# Side-chain swaps in a nanobody against a bacterial 4Fe-4S binding protein

The target is a bacterial 4Fe-4S binding protein, or possibly one domain of it: MARIEIDKEFCKSCGLCVKECPKHIIQIGRTVNSKGYNVAEQTDESQCIGCKLCAIVCPDMAITVYK

The starting nanobody, numbered sequentially along its chain: QVQLVESGGGLVQAGGSLRLSCAASGNIYDYYVWGWYRQTPGSQRELVATIAYRDNRRAGNTNYVDSVKGRFTISGDNAKNTVYLQMSSLKPEDTAVYYCNLRAYDEETGEIYDYWGQGTQVTVSS

A model of the two together, with the target as the first chain:
Amino acid sequence: MARIEIDKEFCKSCGLCVKECPKHIIQIGRTVNSKGYNVAEQTDESQCIGCKLCAIVCPDMAITVYK
Amino acid sequence: QVQLVESGGGLVQAGGSLRLSCAASGNIYDYYVWGWYRQTPGSQRELVATIAYRDNRRAGNTNYVDSVKGRFTISGDNAKNTVYLQMSSLKPEDTAVYYCNLRAYDEETGEIYDYWGQGTQVTVSS
């Protein structure tokens, strides 16, 4: 089963991962990092297909995909 | 190995236009994202625009940093393995080295690849 991890300190709330996720299971969450950005989060791991598109689109390289 | 070659930079007056091109050698992966980034001396490289492709789908999803929305357009030509950045209404603030980026996922290896061009200078004079 695939899942993602977002490095909270690298995320800058750009929202590209939200837009590009084909399963629509990523959102900008309520957790705020030390720089004041709301950090992206995966809302439903069970629907993740491991396509890595969120990781490749992230300009801050904040996302790691585990399959 | 993929190599990226940028072209189209140069000197232009404020209000002018330039079109940057970036061509890739090699095969397209199942998932890939083209990006244009820019950098001034002493600053970190910043995102300008991206266009993301999935599998054999034609339409790419585009995204822009707010400072270039309505002025810059990213587009791709899959037959030529090429991405473009059409820059219009250029401002002195747009002066930077512009870098082409290709990020791709290889299903055979499970790896994400991150390729960068060597950069092309864009200078906007007043």

All structures and binding effects here are computed, not measured.

1. After two swaps, Y to R at position 31 in CDR1 and I to T at position 112 in CDR3, the binder is predicted to hold the target more loosely than the starting design does. Neither molecule docks convincingly, so no contacts explain the difference. The start remains the incumbent.

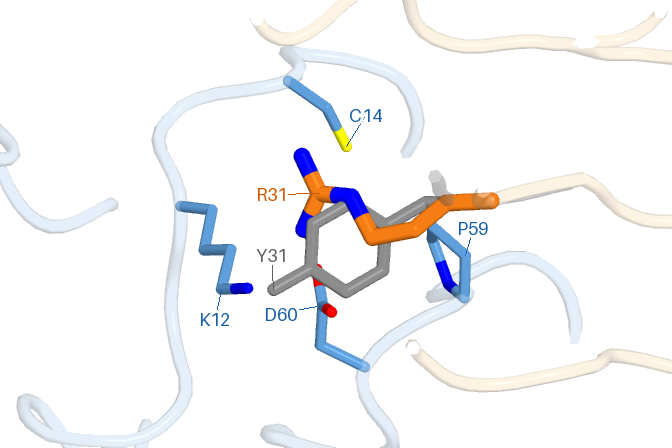
Y to R at position 31 near target K12, C14, P59 and D60, with the old binder laid onto the new pose (old side chain gray, new one orange, target residues blue). Each close-up shows one of several predicted models, with close polar atoms joined by dashes; the discussion ignores those that don't recur across predictions.

2. If the binder acquires R to V at position 103 in CDR3, the complex is expected to be less stable. Again there is no reliable binding mode to interpret, and the swap is dropped.

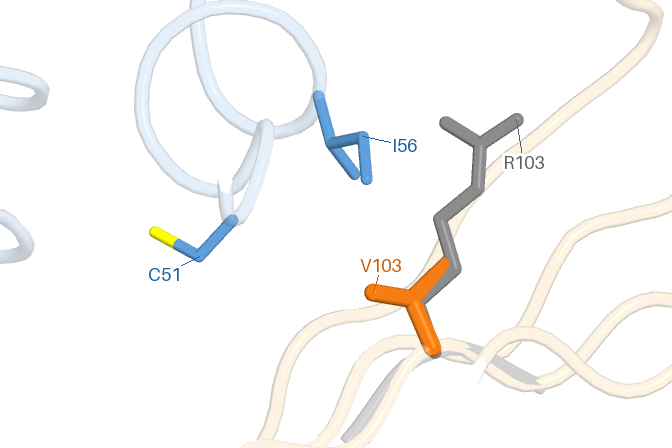
R to V at position 103 near target C51 and I56, with the old binder laid onto the new pose.

3. Judged against the incumbent, the mutant with A to V at position 52 in CDR2 and Y to V at position 105 in CDR3 has a firmer predicted hold. A defined pose now appears, with binder V52 resting against target E20 and binder V105 against target K52 and I56. Compact, branched side chains plausibly fit the nonpolar parts of these residues, though we cannot divide the credit between the swaps. Both are carried forward.

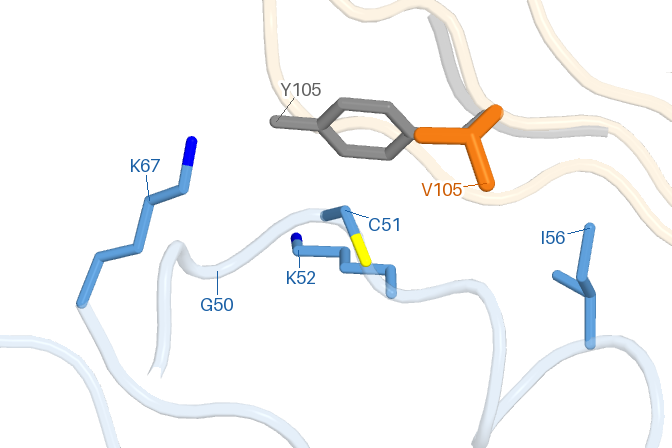
Y to V at position 105, with target G50, C51, K52, I56 and K67.

4. G to S at position 110 in CDR3 is probably neutral for predicted binding. This residue hydrogen-bonds to target K52 through its backbone, which serine does just as glycine did. The new hydroxyl finds no partner on the target, and the incumbent keeps its glycine.

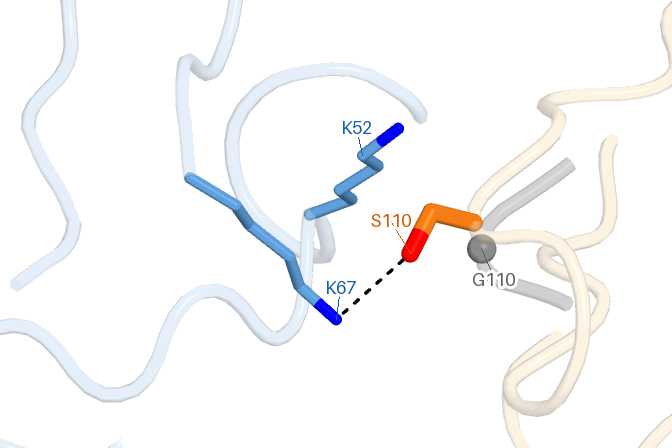
G to S at position 110, with target K52 and K67.

5. Built from the incumbent, the mutant with Y to R at position 31 is the stronger predicted binder. The tyrosine simply lay against target L53. Arginine preserves that contact, touches target C51 and hydrogen-bonds to its backbone, while elsewhere binder R54 settles against target E20. A long stem with a polar tip seems well suited to a helix leucine next to an accessible loop backbone. This becomes the incumbent.

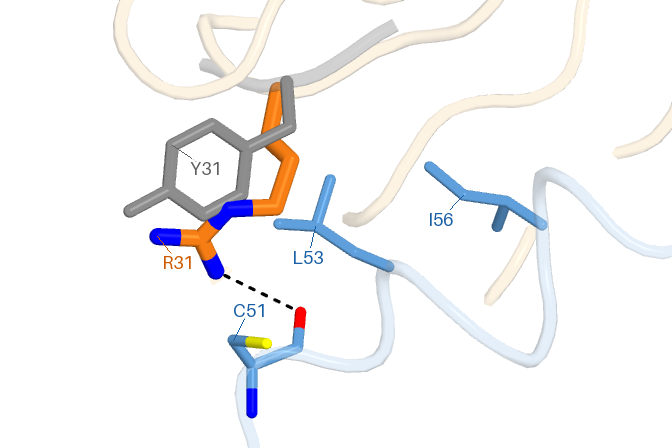
Y to R at position 31, with target C51, L53 and I56.

6. After I to T at position 112, the binder is predicted to grip more tightly than the incumbent. Both side chains lie against target K52 and I56, so the contacts do not explain the gain, though a smaller, more polar branch may sit better beside lysine. The swap stays. Notice that both swaps of mutant 1 have now helped, on a background that has a defined pose.

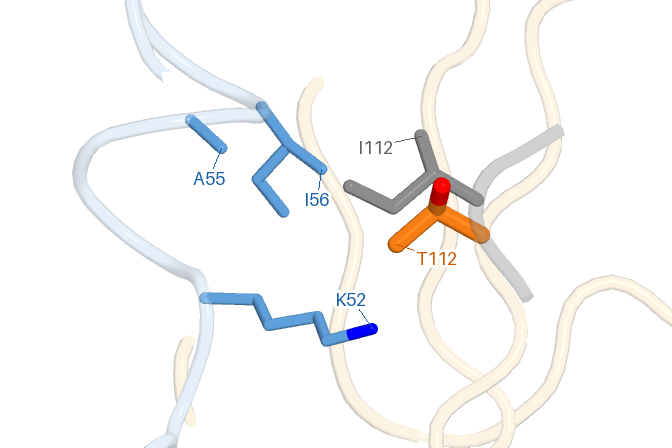
I to T at position 112, with target K52, A55 and I56.

7. With V to I at position 33 in CDR1, the modelled complex becomes much less stable. Isoleucine meets the same target helix residues as valine, I56 and V57. My inference is that the fit is already snug and the extra carbon crowds it, although the unchanged partners cannot confirm that. Valine stays.

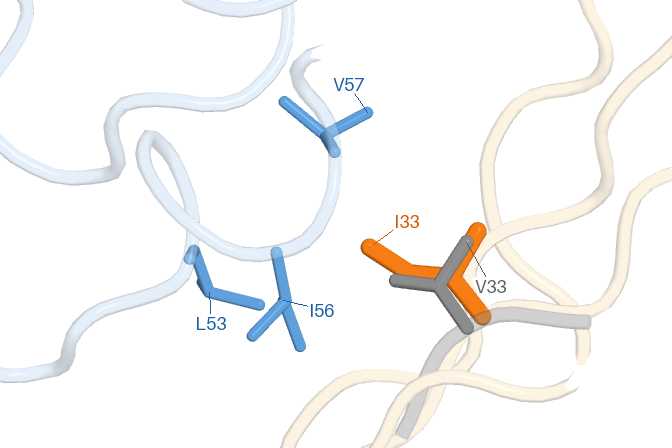
V to I at position 33, with target L53, I56 and V57.

8. Against the incumbent, R to M at position 31 gives a looser predicted hold. Methionine is long enough to lie along target C51 and L53, but it cannot replace arginine's hydrogen bond to the C51 backbone. Packing alone appears insufficient, and we keep arginine.

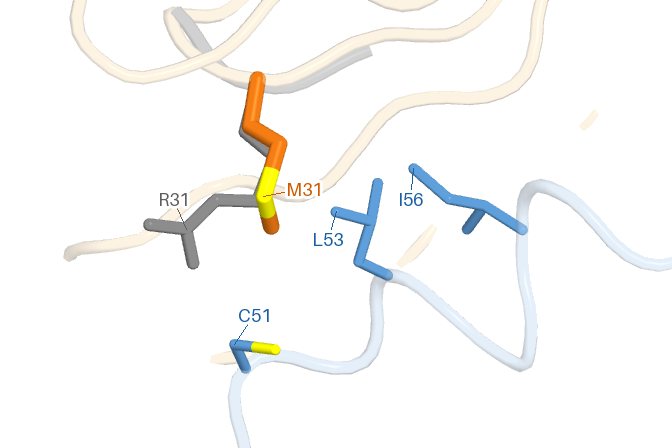
R to M at position 31, with target C51, L53 and I56.

9. R to Y at position 103 makes what is probably a far worse binder in the prediction. In the incumbent, this arginine packs against target I56 and M61 and hydrogen-bonds to the backbone of C58. With tyrosine, no dependable pose remains. A rigid ring presumably cannot follow the same path to the backbone, even with a hydroxyl at its end. The swap is rejected.

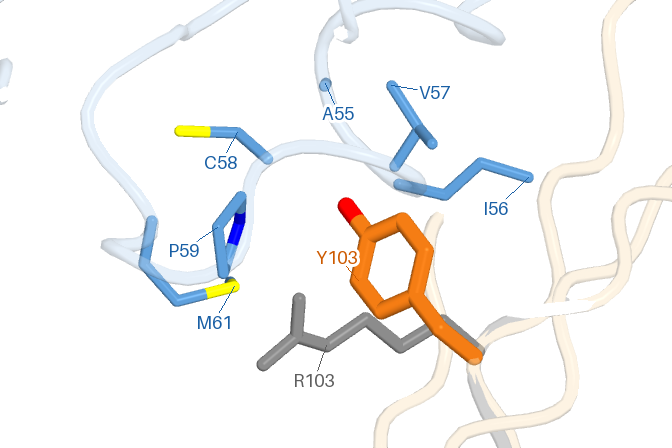
R to Y at position 103, laid onto the earlier design's pose, with target I56, C58, P59 and M61.

10. The mutant combining Y to I at position 32 in CDR1 with T to L at position 112 is predicted to be the weaker binder. Binder residue 32 only grazes target I56 either way. At 112, leucine keeps the contact with target K52 but loses I56, which both threonine and isoleucine reach. That hints at a preference for branching close to the backbone, but either swap could be responsible. Neither is kept.

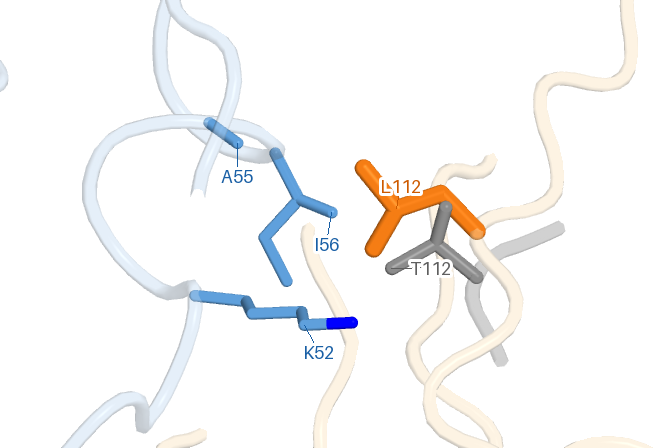
T to L at position 112, with target K52, A55 and I56.

11. After R to I at position 103, the binder is expected to hold on far more loosely than the incumbent. The complex again lacks a credible pose. Isoleucine is hydrophobic enough for target I56 and M61, but it is short and has no side-chain donor for the C58 backbone, which likely explains the loss. Arginine is retained.

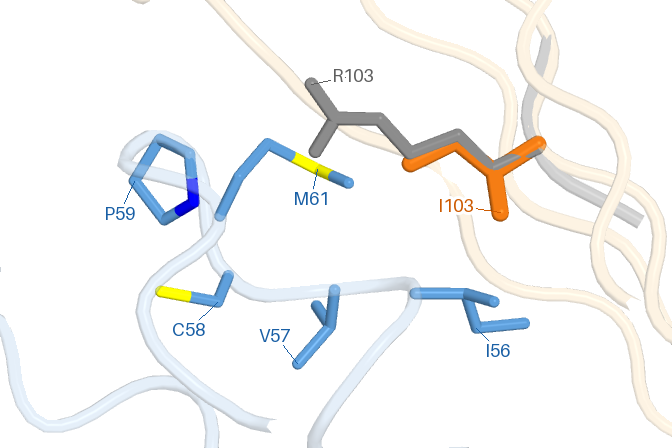
R to I at position 103, laid onto the earlier design's pose, with target I56, C58, P59 and M61.

12. Should the binder take on V to T at position 105, the computed complex is much less stable. Valine sits against target K52 and I56, whereas threonine leaves no well-defined pose. The two have nearly the same shape, so the likely cost is a hydroxyl in a spot that needs a methyl. Binder T112 touches the same two target residues, which shows how much the exact position matters. Valine is kept.

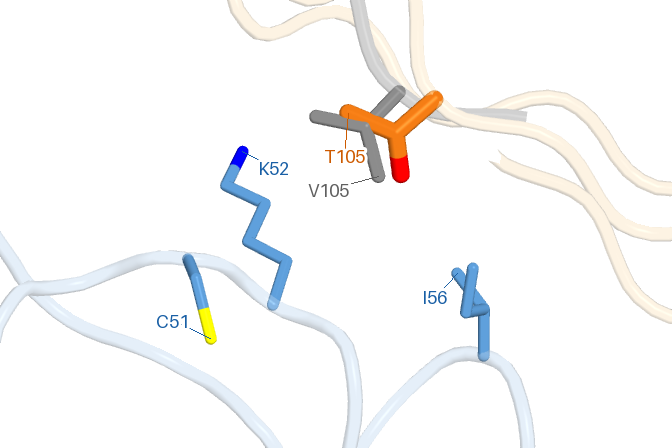
V to T at position 105, with target C51, K52 and I56.

13. Compared with the incumbent, the mutant with D to P at position 30 in CDR1 and G to S at position 110 has a looser predicted hold. Residue 30 makes no lasting target contact in either form, and the backbone bond from 110 to target K52 survives. Since serine alone was neutral earlier, I suspect the proline, which could constrain the loop beside binder R31. The background has changed since then, so this is tentative. Both swaps are discarded.

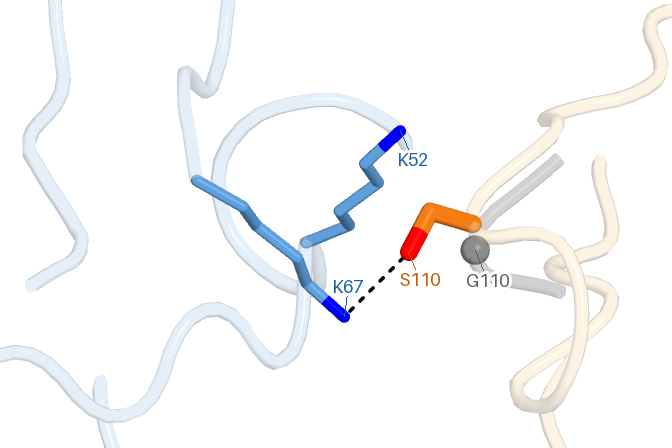
G to S at position 110, with target K52 and K67.

14. G to Q at position 110 probably weakens binding, according to the prediction. Glutamine keeps the backbone bond to target K52 and adds both packing and a hydrogen bond with target K67, so the contacts do not account for the loss. Perhaps ordering two flexible side chains costs more than it returns, or this loop accommodates only small residues. Glycine stays.

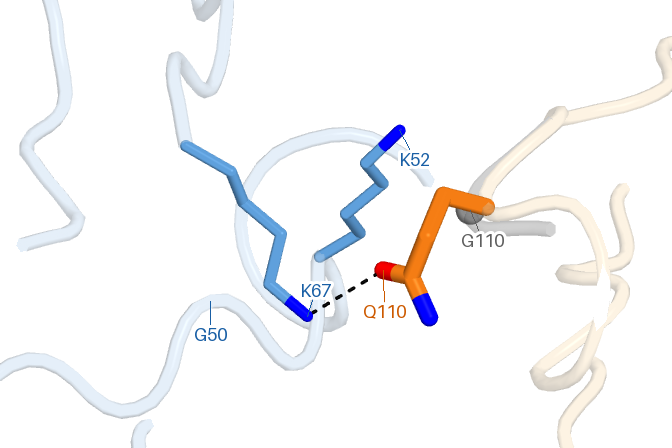
G to Q at position 110, with target G50, K52 and K67.

15. Made from the incumbent, the mutant with R to L at position 31 is by far the weaker predicted binder. Leucine still touches target L53, but loses the hydrogen bond and, unlike methionine, does not reach C51 at all. Both length and a polar tip appear to count, and arginine stays.

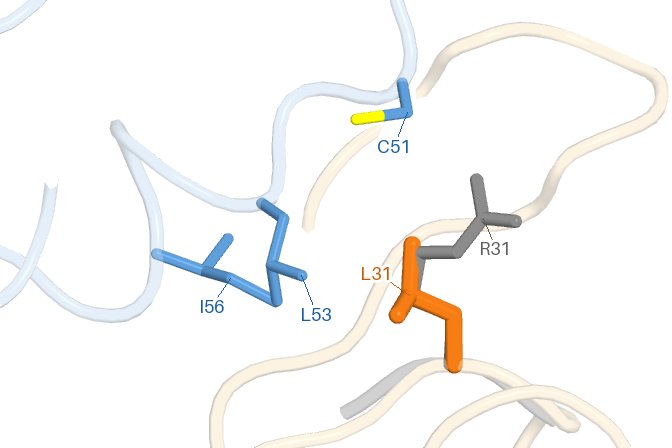
R to L at position 31, with target C51, L53 and I56.

16. After R to V at position 103, the binder's predicted grip is far looser than the incumbent's. As with tyrosine and isoleucine, the pose becomes uncertain. Valine is presumably too short to span target I56 and M61, and its side chain cannot bond to the C58 backbone. It is rejected, as it was on the starting background.

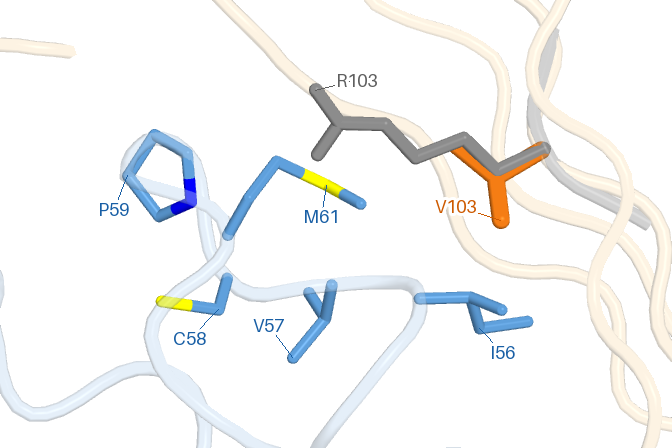
R to V at position 103, laid onto the earlier design's pose, with target I56, C58, P59 and M61.

The best design overall is mutant 6, carrying Y to R at position 31, A to V at 52, Y to V at 105 and I to T at 112. It is predicted to bind far better than the start, with moderate confidence in the modelled interface.

Its sequence: QVQLVESGGGLVQAGGSLRLSCAASGNIYDRYVWGWYRQTPGSQRELVATIVYRDNRRAGNTNYVDSVKGRFTISGDNAKNTVYLQMSSLKPEDTAVYYCNLRAVDEETGETYDYWGQGTQVTVSS

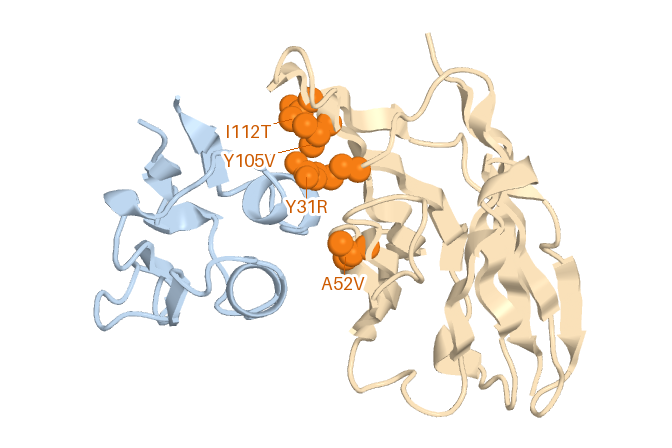
The whole final complex, with the target pale blue, the binder pale orange and the side chains that differ from the start as orange spheres.

For this target, the predictions favor compact side chains against the helix bearing L53, I56 and V57, with long hydrogen-bond donors reaching the loop backbone at either end. On the binder, that means valines at 33 and 105, threonine at 112, and arginines at 31 and 103, which bond to target C51 and C58 respectively. Position 110 bonds to target K52 through its backbone and does best as a small residue.

The model also uses a second patch. Binder V52, R54 and N61 gather around target E20, with R54 forming a salt bridge, while binder T62 and N63 hydrogen-bond to target K19. Framework Y37 and L47 cover target P59. None of these binder positions was varied alone, so their preferences are less certain.

The predictions argue against replacing either arginine at 31 or 103 with a hydrophobic or aromatic residue, enlarging V33, making V105 polar, or lengthening residue 110 for the sake of extra contacts.